# Mutating a minibinder against an exosome protein from Methanosarcinales

Target: MIHYIHLRTIAQATEDPEKVRSALKLLLPPPGQLAKKDSITVHETVTTGYHGNSIIVMEAELKKNKDCQYVVDRITEHLGPAGISQLAAELPQRVDDDCTLYIRFNKQEAYLGKLMTTTKSDSILVRIKIKAYPARADKAIQVALSLLGEGD

Starting binder: SEKQLIKFIKILQRDIKRLPGNSKYAKKIKKKIKELQKAVKSGSEESIEKVKKLIKKIKKALEEFKKEGKYNEAFNDIFDFLELVRLYFRDI

Modelled complex:
């Protein structure tokens, strides 16, 4: 049901990079539960701002079905029934014509072990590329509903 | 480092072409990104505050644009690249 999942977040200079990394890892399969030993691609791009401040872009990509399902299960587990119902109602605004579902989570809450959706750029972005046949937004929404356990 | 920022601005210009063109907020975003590019290229200390103000205005316009339509890849990429430009100029 999923082609791949891509996650992205940014650690700014005033943040502890280990805390931001821990927040990202809340969504990821732990090493002992990976589909394969190296089935997740994790990348950190370090850059330096105008005033010498450190900026780290942290990304993860998952392509194996088992790993992608783990991420979806973590999201549904942490959202609970009410959060799942709210996310399902928002799917028309969150699924694009390329069959991609976008969800942003509060970075600080994720560090504390809680997934809370947000509209802010200071967030963890989750991109879920959905297998839809035909590849249309309306079909991708039906698949996304099924992923959330809301499908008919 | 300055090369990285110029690269971010080019990505922003590419992605704004992918926004629906009939929205007043999309037009405002396009105009403000051109102003942002000029301020970044000037490189002066006075330009830093102009860059910060422009980023805030563009982010506000993006939030209003989102209310008109769907999330898409262009919106999300512009949204995140603006955050990178903001952090690039952030005081310690």
């Amino acid at each position: 049901m999923i082609h791949y999942i891509h996650l992205r977040t940014i650690a700014q200079a005033t943040e502890d990079p280990e805390k931001v990394r821990s927040a990202l890892k809340l969504l990821l399969p732990p090493p002992g539960q990976l589909a394969k030993k190296d089935s997740i691609t994790v990348h950190e791009t370090v850059t330096t701002g105008y005033h010498g401040n450190s900026i780290i872009v942290m990304e993860a990509e998952l392509k194996k079905n088992k790993d992608c399902q783990y991420v979806v299960d973590r999201i549904t587990e942490h959202l609970g029934p009410a959060g799942i119902s709210q996310l399902a109602a928002e799917l028309p605004q969150r699924v694009d014509d390329d069959c991609t579902l976008y969800i942003r989570f509060n970075k600080q809450e994720a560090y504390l072990g809680k997934l809370m959706t947000t509209t802010k750029s200071d967030s963890i972005l989750v991109r879920i590329k959905i297998k839809a046949y035909p590849a249309r937004a309306d079909k991708a929404i039906q698949v996304a509903l099924s992923l959330l356990g809301e499908g008919d | 480092s300055e090369k990285q920022l110029i690269k971010f601005i080019k990505i922003l210009q590419r992605d704004i072409k992918r926004l629906p063109g009939n929205s007043k907020y999309a037009k405002k975003i396009k105009k403000k990104i051109k102003e942002l590019q000029k301020a970044v290229k000037s490189g002066s200390e006075e330009s830093i505050e102009k860059v910060k103000k422009l980023i805030k205005k563009i982010k506000k316009a993006l939030e209003e644009f989102k209310k008109e339509g769907k999330y898409n890849e262009a919106f999300n990429d512009i949204f995140d690249f603006l955050e990178l430009v903001r952090l690039y100029f952030r005081d310690i």

All structures and binding outcomes here come from computation, and none has been measured.

## I48M + N72D

Problem: What do methionine in helix 3 and aspartate in the following loop do to the starting binder?

Solution: Computed binding goes down. Met48 loses the packing that Ile48 has against target Tyr50, a plausible cost. Position 72 remains peripheral, now grazing target Gln93.

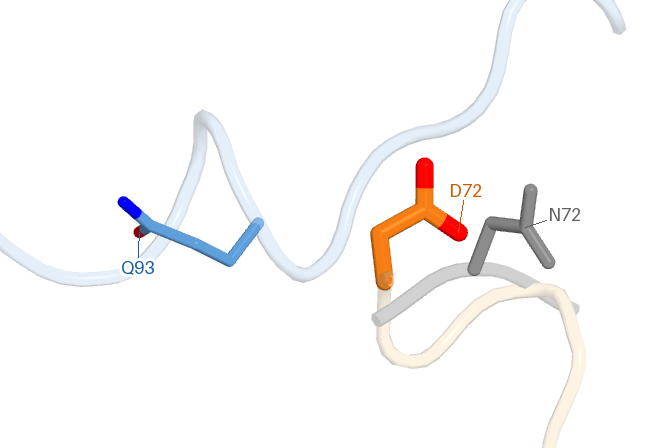
N72D near target Gln93, with the old binder overlaid on the new pose, the old side chain gray, the new one orange and target residues blue. Each close-up shows one of several predicted models, with close polar atoms joined by dashes; the discussion ignores those that don't recur across predictions.

## I48L + I92L

Problem: Can leucine replace isoleucine in helix 3 and at the C-terminus?

Solution: The variant ranks far worse. The isoleucines rest on target Tyr50 and Asn53, respectively. Leucine branches differently and may fit less well, but no reliable pose emerges to check this.

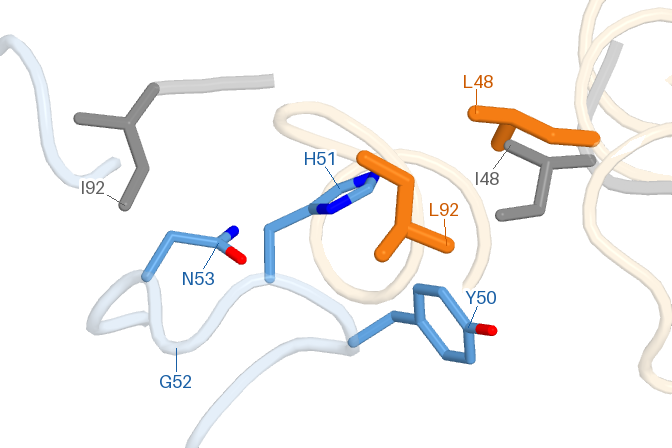
I48L + I92L overlaid on the earlier pose, beside target Tyr50 and Asn53.

## L87R + R90A

Problem: What follows from adding arginine to helix 4 and removing one just beyond it?

Solution: Predicted binding weakens sharply. Leu87 packs against target Gln12 and Ile55, while Arg90 hydrogen-bonds to target Gln12 and Thr14. Charge may suit the leucine's site poorly, though the new pose is uncertain.

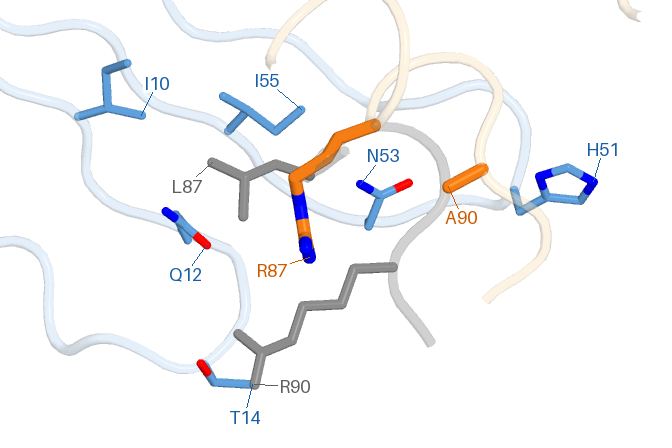
L87R + R90A with target Gln12, Thr14 and Ile55.

## N76L + I92V

Problem: How does leucine in helix 4 fare alongside a terminal valine?

Solution: The pair is expected to reduce affinity. Leucine cannot reproduce Asn76's side-chain hydrogen bonding to target Arg104, and valine offers target Asn53 less surface. Without a dependable pose, neither can be blamed.

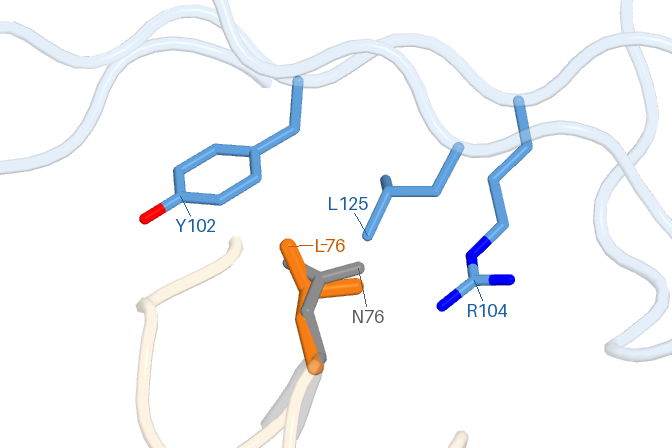
N76L with target Tyr102, Arg104 and Leu125.

## I48D + E83D

Problem: What does aspartate do in helices 3 and 4?

Solution: Computed binding falls steeply, with no convincing pose. Asp48 puts charge where isoleucine meets target Tyr50, and Asp83 may be too short for Glu83's hydrogen bond to target Ser121.

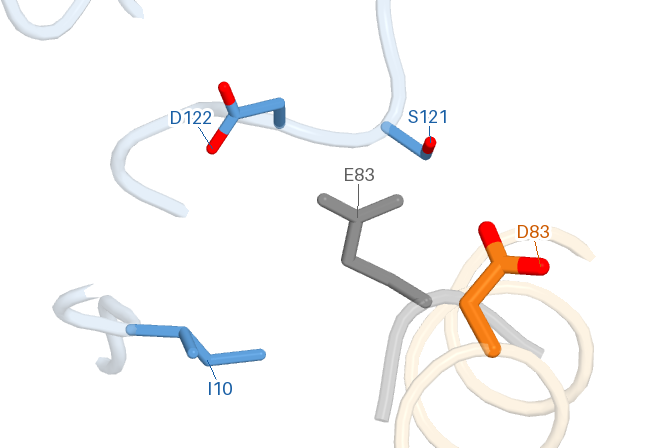
E83D with target Ser121 and Asp122.

## I48V + D80Q

Problem: What happens with valine in helix 3 and glutamine in helix 4?

Solution: This variant ranks much worse. Neutral glutamine cannot keep Asp80's salt bridges to target Arg8 and Arg104, and valine has less reach toward target Tyr50. The pose is too uncertain to confirm either cost.

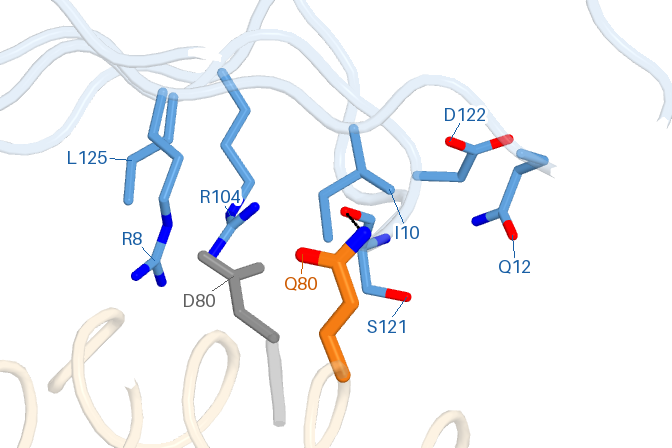
D80Q with target Arg8 and Arg104.

## Y71N + R90A

Problem: How does the binder respond to smaller residues in the loops flanking helix 4?

Solution: The mutations are predicted to strengthen binding, making this the running best. Tyr71 lies against target Gln93 and Arg94, whereas Asn71 settles on target Tyr102. Ala90 gives up the hydrogen bonds to target Gln12 and Thr14, so these appear dispensable. R90A's earlier showing may therefore owe more to L87R.

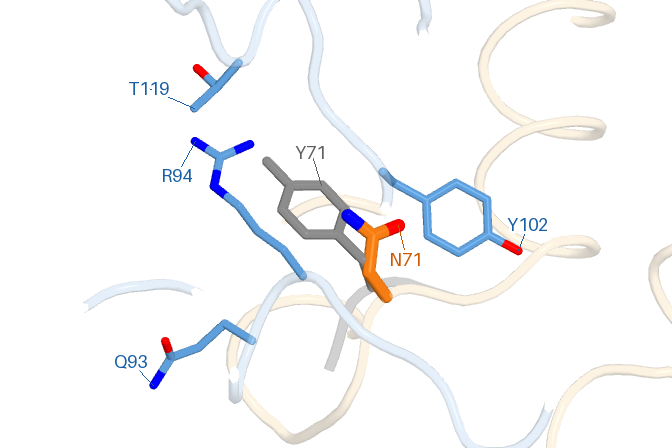
Y71N with target Gln93, Arg94 and Tyr102.

## F8W + N76L

Problem: What do tryptophan in helix 1 and leucine in helix 4 do to the new running best?

Solution: Computed binding goes up, and both are carried forward. Phe8 has no stable target contact, but the larger Trp8 reaches target Thr47 and Ile55. Leu76 keeps target Tyr102 while losing Leu125 and the Arg104 hydrogen bond. Since N76L also appears in a lower-ranked variant, tryptophan may supply the gain, though it is not tested alone.

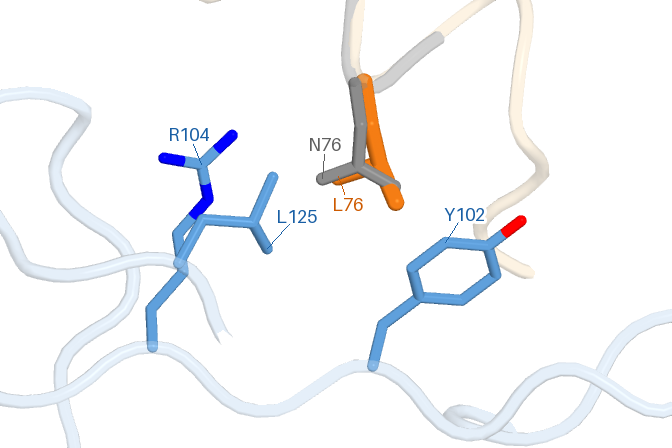
N76L with target Tyr102, Arg104 and Leu125.

## K70F + F79Y

Problem: What comes of phenylalanine before helix 4 and tyrosine within it?

Solution: The variant ranks worse. Phe70 abandons the lysine's packing on target Gln93 and its hydrogen bond to the target's Val95 backbone. Tyr79 keeps target Ser121 but leaves Arg104. Either loss could matter.

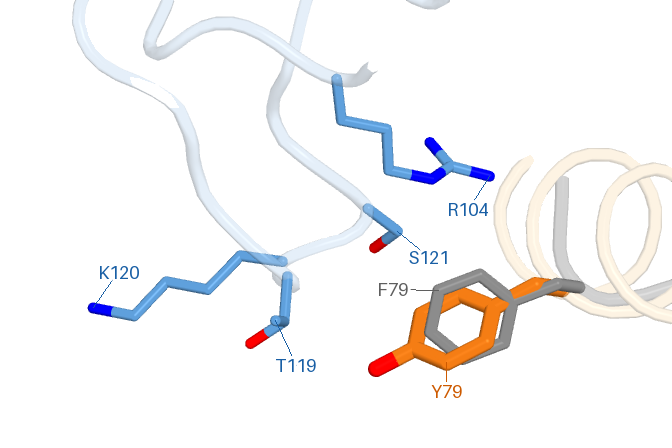
F79Y with target Arg104 and Ser121.

## L76W + D80E

Problem: Does helix 4 accommodate two larger side chains?

Solution: They are expected to reduce affinity greatly. Trp76 still just packs on target Tyr102. Glu80 keeps a salt bridge to target Arg8 but trades Arg104 for Arg127, and binder Glu73 loses its backbone hydrogen bond to target Tyr102. Extra bulk may disturb the helix's seating.

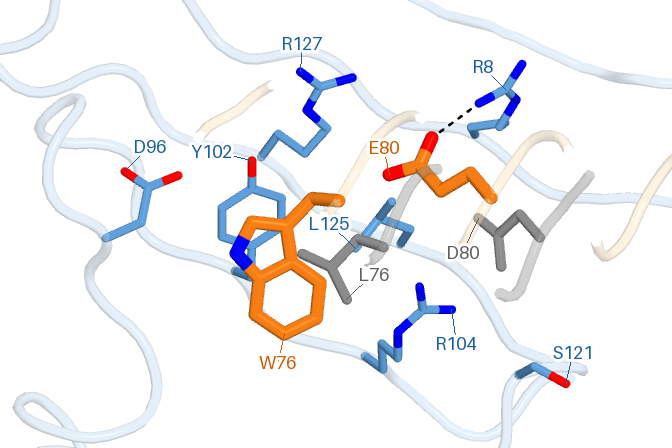
L76W + D80E with target Arg8, Tyr102, Arg104 and Arg127.

## Y88I + F89A

Problem: What if two aromatics ending helix 4 become aliphatic?

Solution: Predicted binding drops heavily, and no trustworthy pose remains. Tyr88 covers target Thr47, Gly49 and Tyr50, and Phe89 also leans on that tyrosine. Smaller side chains probably cannot cover this patch.

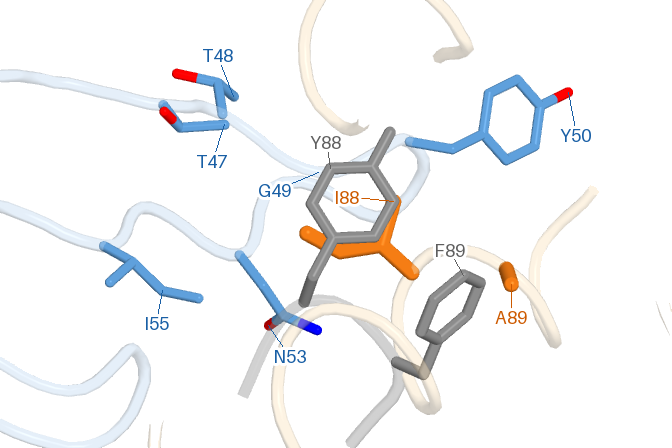
Y88I + F89A with target Thr47, Gly49 and Tyr50.

## N72T + F89V

Problem: How do β-branched residues fare before helix 4 and at its end?

Solution: Computed binding declines. Position 72 stays marginal, while Val89 only brushes target Tyr50, against which phenylalanine packs. Binder Glu73 also loses its salt bridge to target Arg127, so the cost may be spread out.

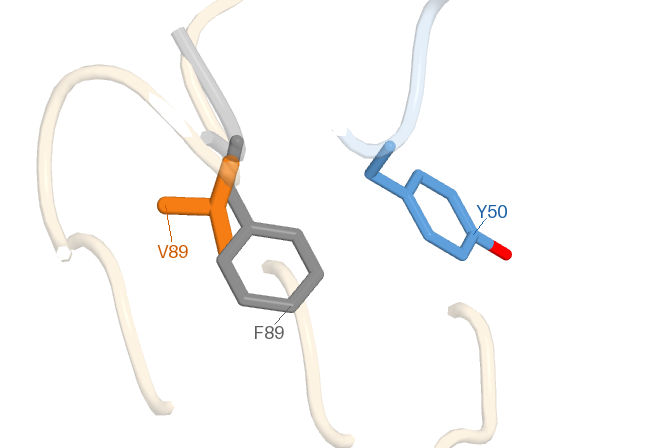
F89V with target Tyr50.

## Q4N + E73F

Problem: What do asparagine in helix 1 and phenylalanine starting helix 4 achieve?

Solution: Predicted affinity is essentially unchanged, so the running best stays. Asn4 hydrogen-bonds to target Thr47 instead of packing on it. Phe73 exchanges glutamate's bonds to target Tyr102 and Arg127 for packing on target Gln93, Arg94 and Thr119. Gains and losses may cancel.

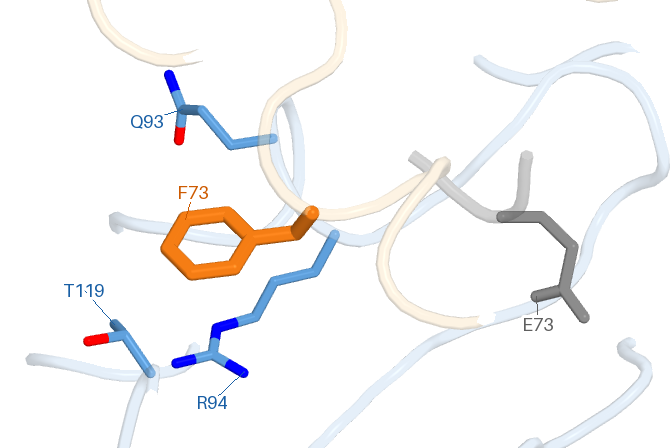
E73F with target Gln93, Arg94 and Thr119, the old binder overlaid on the new pose.

## E83M + Y88L

Problem: How do methionine and leucine perform in the later turns of helix 4?

Solution: They rank far worse. Met83 loses the glutamate's contact with target Ser121. Leu88 preserves the backbone hydrogen bond to target Tyr50 and reaches Ile55, but leaves Thr47. Helix 1 also sheds contacts, suggesting that Tyr88 helps organize this patch.

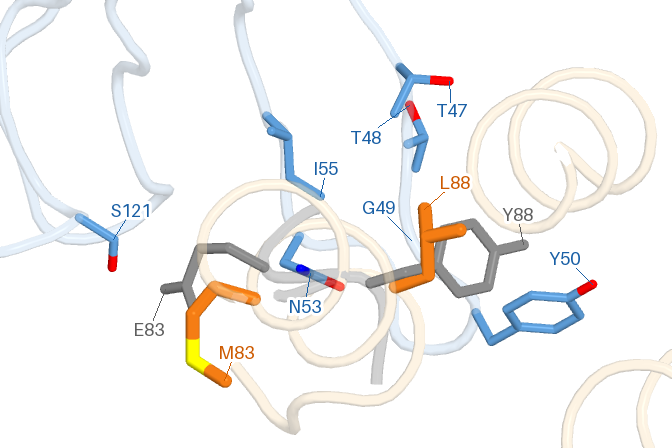
E83M + Y88L with target Thr47, Tyr50, Ile55 and Ser121.

## W8Q + E73D

Problem: What results from glutamine in helix 1 and a shorter acid in helix 4?

Solution: The pair is predicted to weaken binding markedly. Gln8 loses tryptophan's packing on target Thr47 and Ile55, and Asp73 loses target Tyr102 and Arg127. Unlike Phe73, it finds no replacement partners. The binder shifts, taking its Leu84 off target Ile10 and Val57.

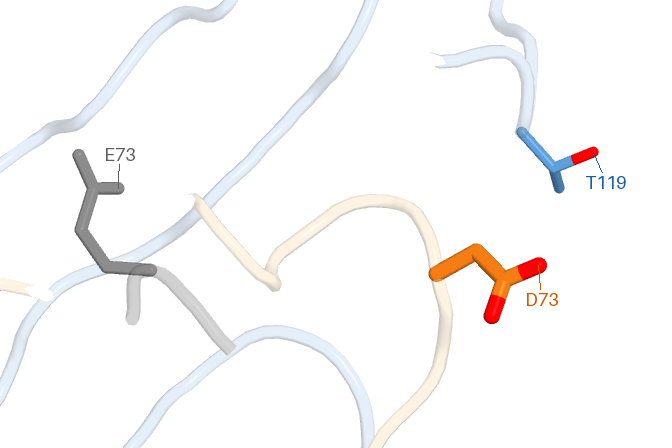
E73D near target Thr119, the old binder overlaid on the new pose.

## K70E + L84R

Problem: What about an acid before helix 4 and a base within it?

Solution: Computed binding goes down sharply. Glu70 loses the lysine's contacts with target Gln93 and Val95. Arg84 retains leucine's packing on target Ile10 and Val57, but brings positive charge to this nonpolar patch, where target Arg8 probably repels it.

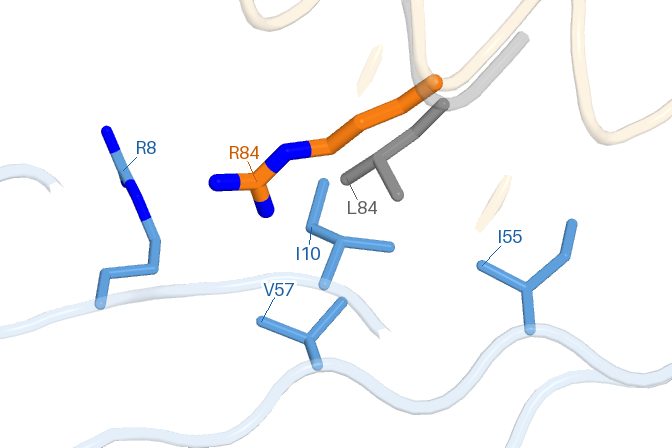
L84R with target Arg8, Ile10 and Val57.

## D80E + D91F

Problem: How does a longer acid in helix 4 combine with phenylalanine in the tail?

Solution: A large loss of affinity is predicted. Phe91 forfeits aspartate's hydrogen bond to target His51. Glu80 keeps the salt bridges to target Arg8 and Arg104, yet binder Glu73 and Leu76 lose contacts with target Tyr102. Both D80E variants disturb that site, hinting that the acid's length matters.

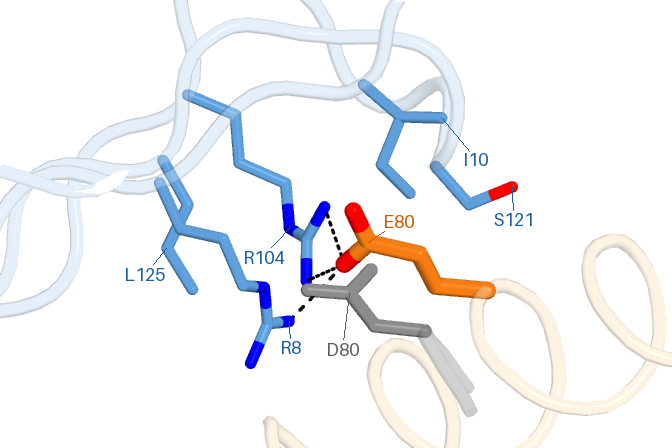
D80E with target Arg8, Ile10 and Arg104.

## L76A + F79Q

Problem: What happens when two bulky hydrophobic residues in helix 4 become alanine and glutamine?

Solution: The pair is expected to enhance affinity and is kept. Ala76 still touches target Tyr102, and its backbone now hydrogen-bonds to target Arg104. Gln79 retains phenylalanine's packing on that arginine and adds hydrogen bonds to it and to the target's Thr119 backbone. A closer, more polar fit may explain the joint gain.

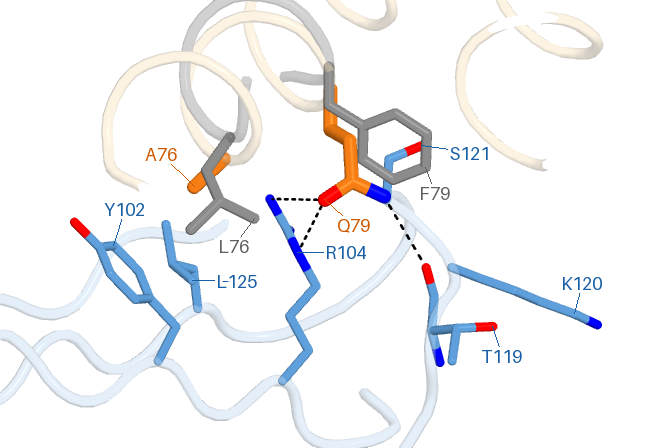
L76A + F79Q with target Tyr102, Arg104 and Thr119.

## What the target wants from a binder

The overall best carries F8W + Y71N + N76A + F79Q + R90A. It ranks far better than the start, with a confidently predicted interface.

Final binder: SEKQLIKWIKILQRDIKRLPGNSKYAKKIKKKIKELQKAVKSGSEESIEKVKKLIKKIKKALEEFKKEGKNNEAFADIQDFLELVRLYFADI

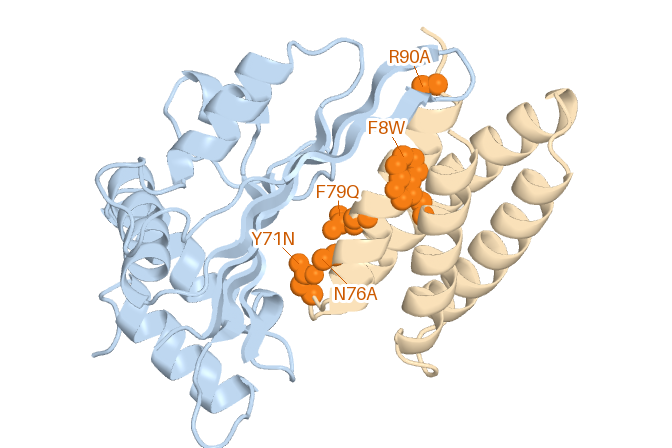
The final complex, with the target pale blue, the binder pale orange and mutated side chains as orange spheres.

The predictions favor a helix 4 that is polar early and hydrophobic late, although paired mutations leave individual contributions uncertain. Binder Asp77 and Asp80 meet the target's basic cluster of Arg8, Arg104 and Arg127, and Glu73 joins them but appears replaceable by phenylalanine. Small Ala76 and hydrogen-bonding Gln79 suit target Tyr102 and Arg104, with Asn71 and Lys70 in the adjoining loop.

Further along, the models favor binder Leu84 and Leu87 over target Ile10, Val57 and Ile55. Binder Trp8, Tyr88 and Phe89 supply aromatic surface from target Thr47 to Tyr50, supported by binder Ile48, while binder Asp91 hydrogen-bonds to target His51.

The predictions argue against arginine at binder positions 84 or 87, lengthening or neutralizing Asp80, shrinking those aromatics, and replacing Ile48 or Lys70.